Mutating a nanobody against a cupin protein from Peptidiphaga gingivicola

The target was a cupin type-2 domain-containing protein from Peptidiphaga gingivicola: MFPRGDRLPEGTFTGAAYLYPLEDNDLLNAGAVTFEPGARNNWHAHPVAQLLVVTAGEALCKEEGKPAVRVRTGESAYTPAGVRHWHGAVPDAEMTHVAVTLKGPDGPVEWGRPVTDEEYAQAAAEAV

The starting binder was a nanobody (VHH) of 123 residues: QVQLQESGGGLVQAGGSLRLSCTASGRTSSISYMGWFRQAPGKEREFVATVLWDAPATDYADSVKGRFTISRDNAKNTVYLQMNSLKPEDTAVYYCAAKVGGLYPTRGNYDYWGQGTQVTVSS

Computed backbone of the complex, before any changes:
């Protein structure tokens, strides 16, 4: 569906992820992000909301303090402002999602620590 | 609404080192990432390095990997490029660049640019 795009910086992902840009304007940033199997971003929070739409494969999405969930092709995940979370591909398949991130007057994404293999495995086991 | 000022360029012998600085002013709280580009005479501007403002994530062009290091000092709104093991082919005008409101850095999507600083590597 989308070109794979360029590899994203190693310091915000475990495993490989790629970005194909779609839109970048004063209101929002949008891109198609492809995660190799088992790849996931670090814990992070957005200053405004983010919508993920899974266009291929299956995602794991985890919010701090809530159980992890699976988000399948054609489904979406919405993350409110300030909620610490991560997302990535399931262990055995590549995943692509469109990420639409709303912009505001506040600062950029607040990146946190990598998701450990233990945390990732726990999320994969608990997600429904 | 972001102004960028490079410094630290100059003449250096092959094998030597040079450190570039770039200080951002204006509405710097919205900066997502900053980077360095370079342009040699008769060539197109090329990506050198980038760093996220709030994370230790960096990216480098293959031609400089292992020799150049990008770093930042958020308190001074400053990004640095430490250039080691310099070669004559590193000769170029080096430009600082910044992205406001971005999510992930790319090698070509930057909003603001400095005036450039000349680096000349003699053999």
């Amino acid at each position: 569906m989308f070109p794979r795009g360029d590899r994203l910086p190693e310091g915000t992902f475990t495993g490989a992820a790629y970005l194909y840009p779609l839109e970048d304007n004063d209101l929002l940033n949008a891109g198609a992000v492809t995660f190799e199997p088992g790849a996931r971003n670090n814990w992070h929070a957005h200053p405004v909301a983010q919508l993920l739409v899974v266009t291929a494969g299956e995602a794991l999405c985890k919010e701090e303090g809530k159980p992890a969930v699976r988000v399948r092709t054609g489904e979406s995940a919405y993350t409110p402002a300030g909620v610490r979370h991560w997302h990535g591909a399931v262990p055995d398949a590549e995943m692509t999602h469109v990420a639409v991130t709303l912009k505001g007057p506040d600062g950029p994404v607040e990146w946190g620590r990598p998701v450990t293999d233990e945390e990732y495995a726990q999320a994969a086991a608990e997600a429904v | 609404q972001v102004q960028l000022q490079e410094s630290g360029g100059g003449l250096v012998q092959a094998g030597g080192s040079l450190r570039l600085s770039c200080t951002a002013s204006g509405r710097t709280s919205s900066i997502s990432y900053m980077g360095w580009f370079r342009q040699a005479p008769g060539k197109e501007r090329e990506f050198v390095a980038t760093v996220l403002w709030d994370a230790p994530a960096t990216d480098y062009a293959d031609s400089v990997k292992g020799r150049f290091t990008i770093s930042r000092d958020n308190a001074k709104n400053t990004v640095y490029l430490q250039m080691n093991s310099l070669k004559p082919e590193d000769t170029a005008v080096y430009y600082c660049a910044a992205k406001v409101g971005g999510l992930y850095p790319t090698r070509g999507n930057y909003d603001y640019w400095g005036q450039g600083t000349q680096v000349t590597v003699s053999s």

The site combined target strand residues, including L19, D24, N29, V33, T101 and W111, with loop residues L8 to F13, H46 and K103 to V109. The nanobody met it mainly through its second and third binding loops, CDR2 and CDR3. Numbering is sequential along each chain and follows no antibody scheme, and all mutations were in the binder. Every structure and every change in binding described here came from computation, not measurement.

The first candidate carried D54E/P105R. In the starting design, D54 in CDR2 grazed target P108, V109 and W111, while P105 in CDR3 rested against target P9. The candidate was predicted to bind far worse and could not be placed reliably on the target. A long, charged arginine may have been a poor substitute for a compact ring beside P9, although the glutamate could also have been responsible.

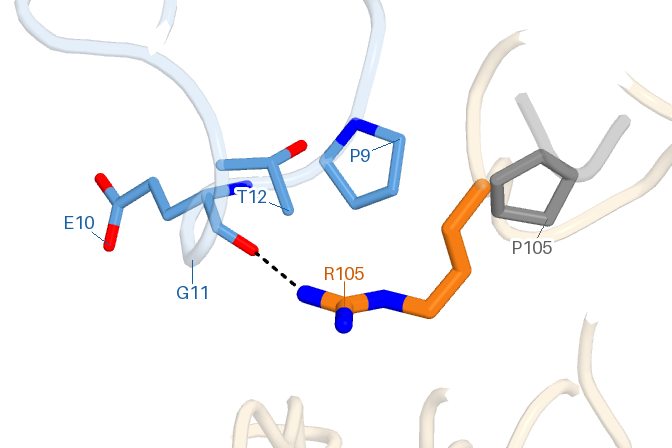
P105R near target P9, E10, G11 and T12, with the old side chain in gray, the new one in orange and target residues in blue. These views use one predicted model apiece and draw its polar contacts as dashes; the text goes by what most predictions agree on, which may be fewer bonds.

Next came S29V/A57N, again on the starting design. S29 in CDR1 lay at the fringe of target G107 and P108, and A57 in CDR2 sat against target G11. The predicted effect was strongly negative, with no dependable model of the complex. Glycine lets a neighbor approach its backbone closely, so there may have been room for alanine but not asparagine.

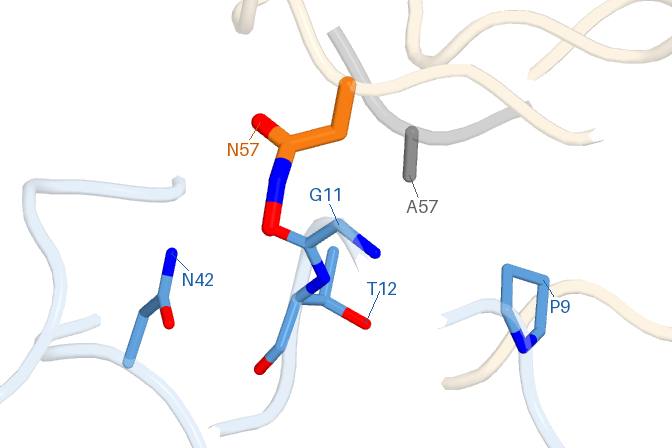
A57N near target P9, G11, T12 and N42.

T58Y/L103V changed a CDR2 threonine that brushed target P9 and E10, and a CDR3 leucine that leaned on target V109. This candidate was predicted to bind better and became the running best. Y58 remained peripheral, whereas V103 contacted target H46 and T101 as well as V109. The shorter, branched side chain may have seated CDR3 more snugly, even though binder N109 lost its hydrogen bond to target D24. Neither mutation was tested alone.

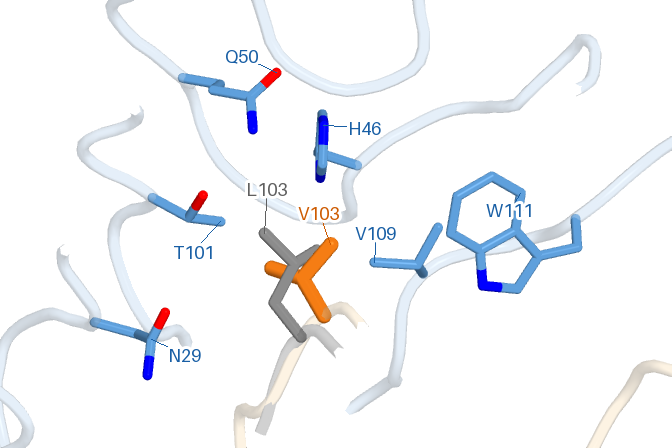
L103V among target N29, H46, Q50, T101, V109 and W111.

On that background, S29N/A55F altered the serine skirting target D106 to P108 and a CDR2 alanine lying against target W111. Predicted binding was far worse, and no convincing arrangement emerged. Aromatic rings often pair well, but phenylalanine may have been too large for a space occupied by a methyl group.

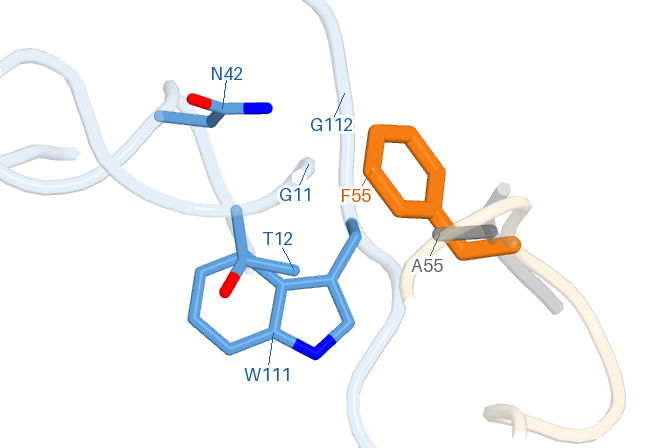
A55F near target G11, T12, N42 and W111.

In S30Y/K99G, the original CDR1 serine lightly touched target P105 and G107. The CDR3 lysine formed a salt bridge with target D24, though it also lay near the like charge of target K103. The predicted effect was strongly negative, leaving the binding geometry uncertain. Glycine cannot form that salt bridge and may also have loosened the loop, but the added tyrosine could have contributed.

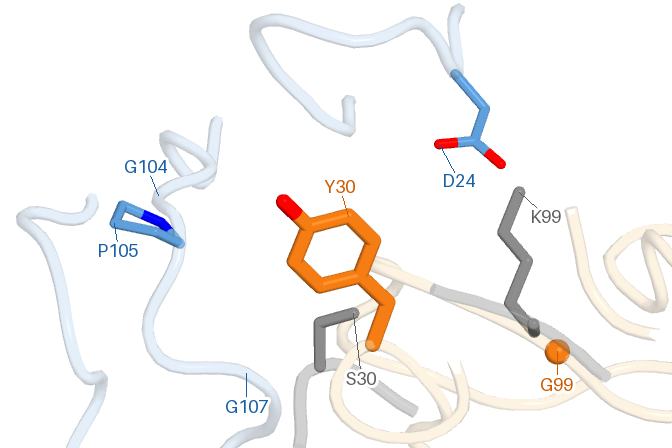
S30Y and K99G with target D24, G104, P105 and G107.

L52W/D59S changed two CDR2 residues, the leucine against target W111 and the aspartate against target P9. The candidate was predicted to bind worse than the running best. Both replacements kept those partners, but contacts shifted in CDR3. The G101 backbone gained a hydrogen bond to target K103, V103 reached target N29, and Y104 met target L19 while losing its hydrogen bond to target N41. Binder K99 and D111 also moved clear of like charges. These mostly favorable-looking changes did not explain the decline.

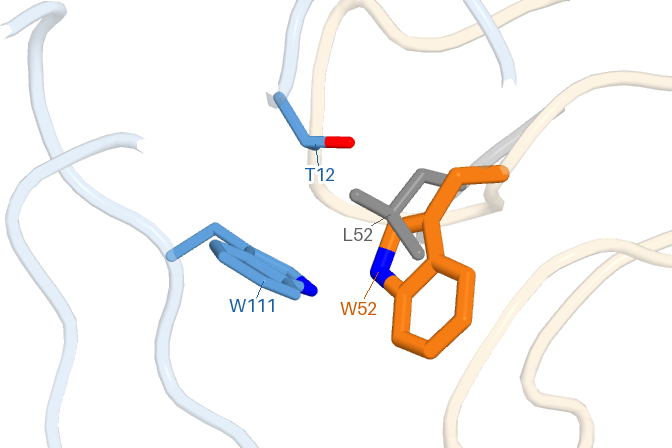
L52W beside target T12 and W111.

The next candidate, G102S/Y104S, changed the middle of CDR3. G102 only grazed target V109, whereas Y104 lay against target L8, F13 and W111 and hydrogen-bonded to target N41. It was predicted to bind far worse, and its position on the target was unresolved. Removing the ring probably left a hydrophobic patch uncovered, and the loop may also have needed the backbone freedom of glycine.

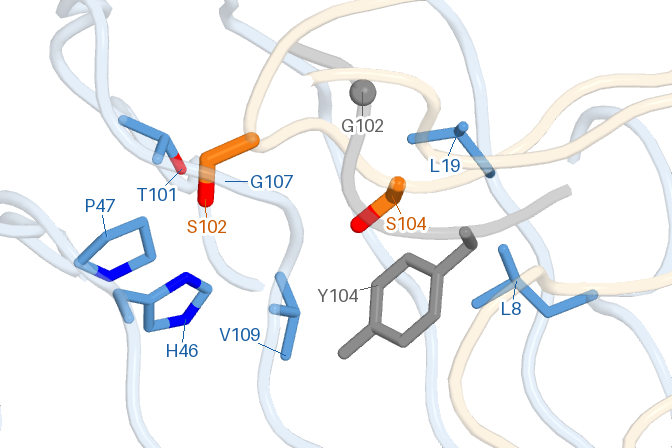
G102S and Y104S with target L8, L19, H46, T101 and V109.

G101E/V103K introduced two charges into CDR3. G101 had been in slight contact with target N29 and K103, and V103 had nestled against target H46, T101 and V109. The predicted effect was strongly negative, with no trustworthy complex to inspect. A likely cost was stripping water from a charged lysine to fit it where valine had been, although the glutamate's share was unknown.

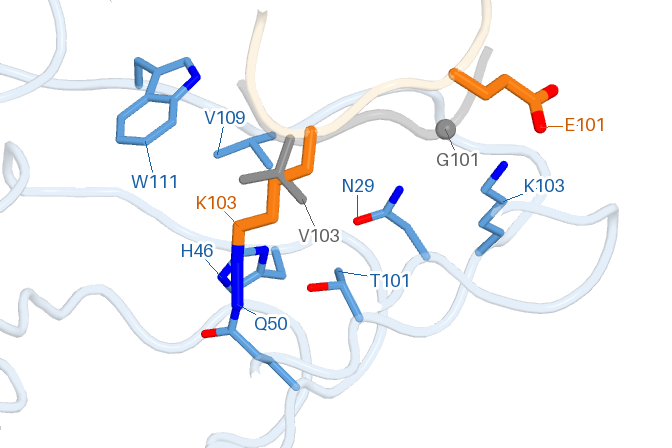
G101E and V103K with target N29, H46, T101, K103 and V109.

Y33A/G101F removed a CDR1 ring that had no persistent target contact and added one at the glycine near target N29 and K103. This candidate was predicted to bind far worse and gave no reliable bound structure. The tyrosine might have supported the binder's own loops, or phenylalanine might have crowded the interface.

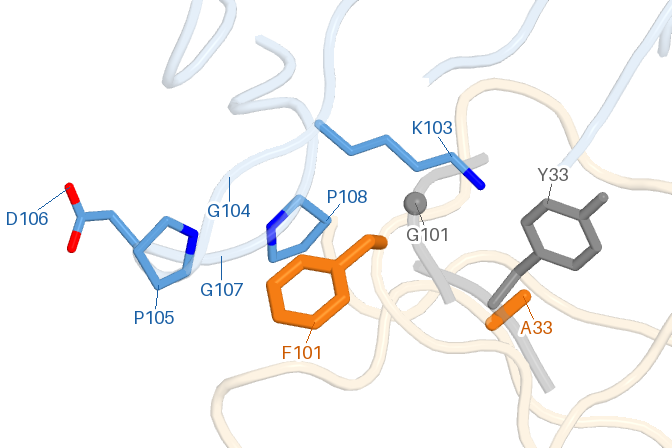
Y33A and G101F with the target loop from K103 to P108.

A55V/Y104F made two conservative changes, to the alanine on target W111 and to the tyrosine that contacted target L8, F13, W111 and N41. The predicted effect was large and negative, and the new contacts could not be assigned. Phenylalanine lacks the hydroxyl for a side-chain hydrogen bond, which offered one explanation. Crowding at binder position 55 offered another, consistent with the earlier candidate containing A55F.

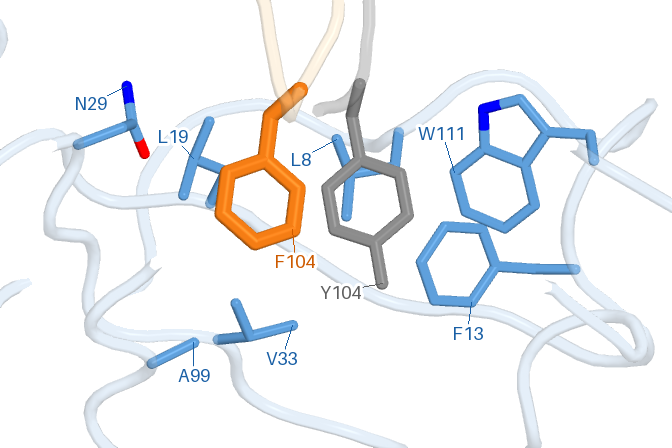
Y104F among target L8, F13, L19, V33 and W111.

G101Y/D111F replaced the glycine bordering target N29 and K103, together with a CDR3 aspartate near the like charge of target D24. The candidate was predicted to bind far worse, without a credible placement. Any relief of repulsion was apparently outweighed. As with G101F, a rigid ring at position 101 may have been hard to accommodate, but both rings had come with a second mutation.

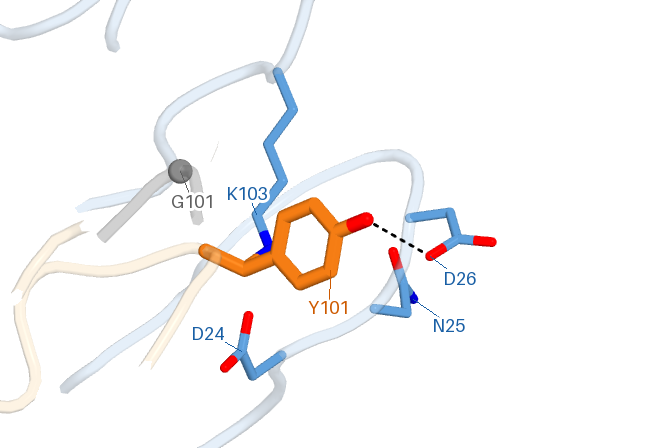
G101Y near target D24, N25, D26 and K103.

R27L/S29N lay in CDR1, where R27 skimmed target P105 and S29 skimmed target D106 to P108. Predicted binding was essentially unchanged, so the running best was retained. L27 made no lasting contact, the new asparagine stayed at the edge of target G107 and P108, and binder N109 regained its hydrogen bond to target D24. The tolerance of S29N here suggested that A55F had been the more damaging half of S29N/A55F.

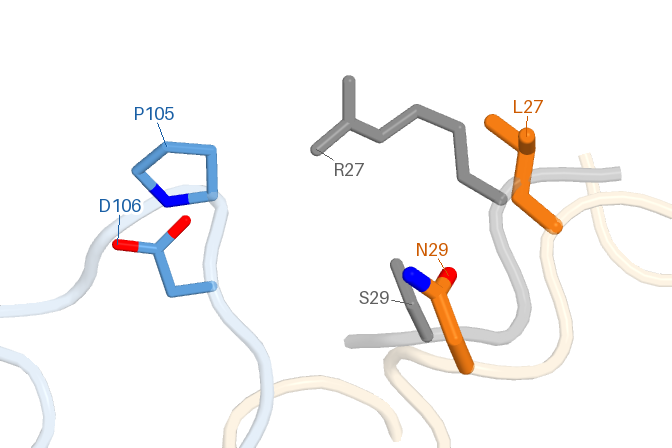
R27L and S29N beside target P105 and D106.

G101K/P105I changed the CDR3 glycine near target N29 and K103, and the proline resting on target P9. The predicted effect was positive, and both mutations joined T58Y/L103V in the running best. Binder K101 lay along target K103 and P105, hydrogen-bonding through its backbone to target K103 and also bonding to the backbone of target G104. Binder I105 kept the contact with P9. Nearby, V103 gained target N29 and P108, Y104 exchanged target W111 and N41 for L19, and K99 no longer sat close to target K103. A flexible lysine may have followed the target loop in a way that rings or glutamate could not, while isoleucine, unlike arginine, kept position 105 nonpolar. Either mutation could have supplied the gain.

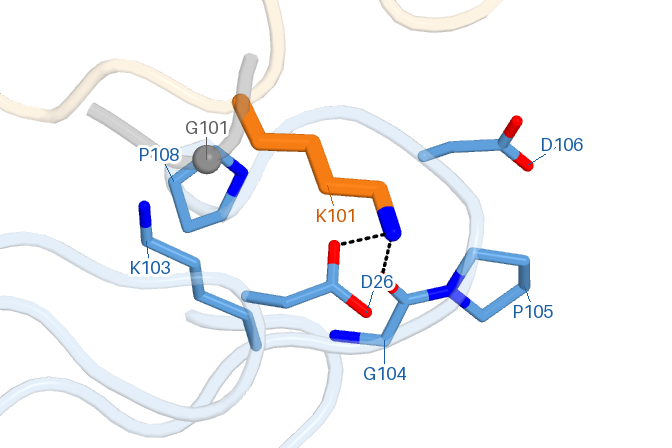
G101K with target D26, K103, G104, P105 and D106.

P56Y/Y58V altered two CDR2 residues with only glancing contacts, the proline with target G11 and the tyrosine with target P9 and E10. This candidate was predicted to bind worse and was set aside. Y56 still only brushed G11, V58 brushed P9 alone, and binder V103 lost target P108. With so little change in direct contact, the cost may have come from losing a proline or tyrosine that helped shape CDR2.

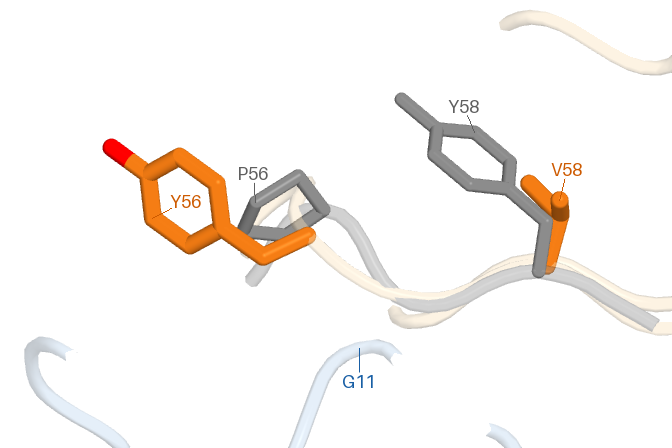
P56Y and Y58V near target G11.

W53M/V103M replaced a CDR2 tryptophan with no consistent target contact and the CDR3 valine, which by then touched target N29, T101, P108 and V109. The candidate was predicted to bind better and became the running best. M53 likewise made no stable contact, while M103 kept the valine's partners and extended to target H46 and W111. Binder K101 shifted to lie against target G107 instead of K103 and P105, and its bond to the target backbone moved from G104 to P105. Unbranched, flexible methionine plausibly fitted this surface more fully than leucine or valine, without the charge of lysine, although an indirect benefit from W53M remained possible.

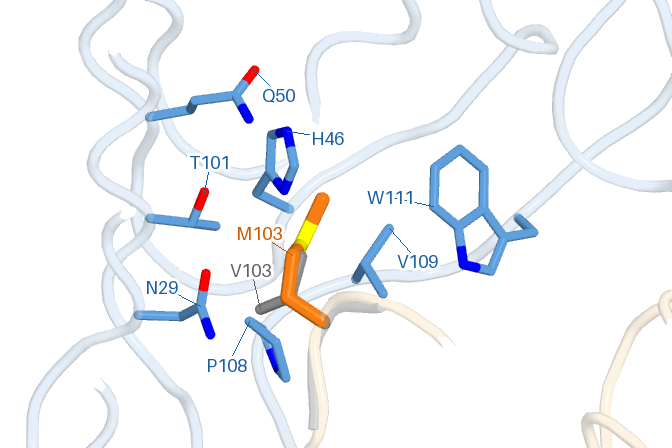
V103M among target N29, H46, T101, P108, V109 and W111.

The best design overall carried W53M/T58Y/G101K/L103M/P105I and was predicted to bind far better than the start, with a confidently modelled interface: QVQLQESGGGLVQAGGSLRLSCTASGRTSSISYMGWFRQAPGKEREFVATVLMDAPAYDYADSVKGRFTISRDNAKNTVYLQMNSLKPEDTAVYYCAAKVKGMYITRGNYDYWGQGTQVTVSS

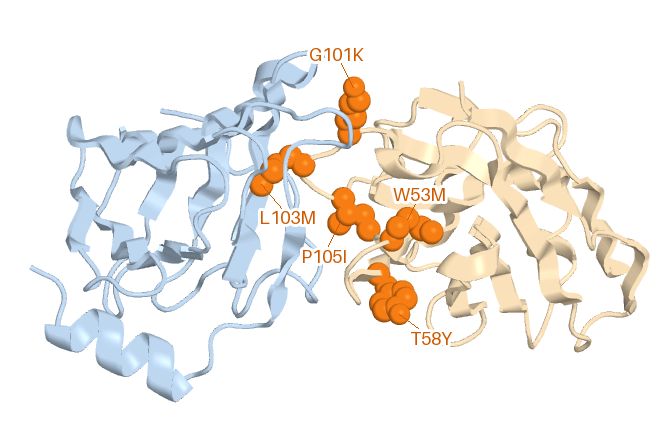
The final complex, with the target in pale blue, the binder in pale orange and side chains that differ from the start as orange spheres.

Taken together, the predictions favored a binder whose CDR3 presented a largely hydrophobic center. They favored a flexible, nonpolar side chain at position 103, reaching target H46, T101, V109 and W111; tyrosine at 104, covering target L8, F13, L19, N29 and V33; and a nonpolar residue at 105 against target P9. Polar contacts surrounded this center in the final model. Binder K99 and N109 engaged target D24, K101 hydrogen-bonded to the target loop at K103 and P105, and R27 and S29 reached target D106, though this CDR1 pair had earlier appeared replaceable. In CDR2, the preferred designs kept leucine at 52 against target W111, aspartate at 59 against target P9, and small alanines at 55 and 57.

The predictions disfavored candidates that enlarged those alanines, put a positive charge at binder position 103 or 105, placed a ring or an acid at 101, or gave up K99 or Y104. Because the mutations came in pairs, each of these preferences remained an inference about its position.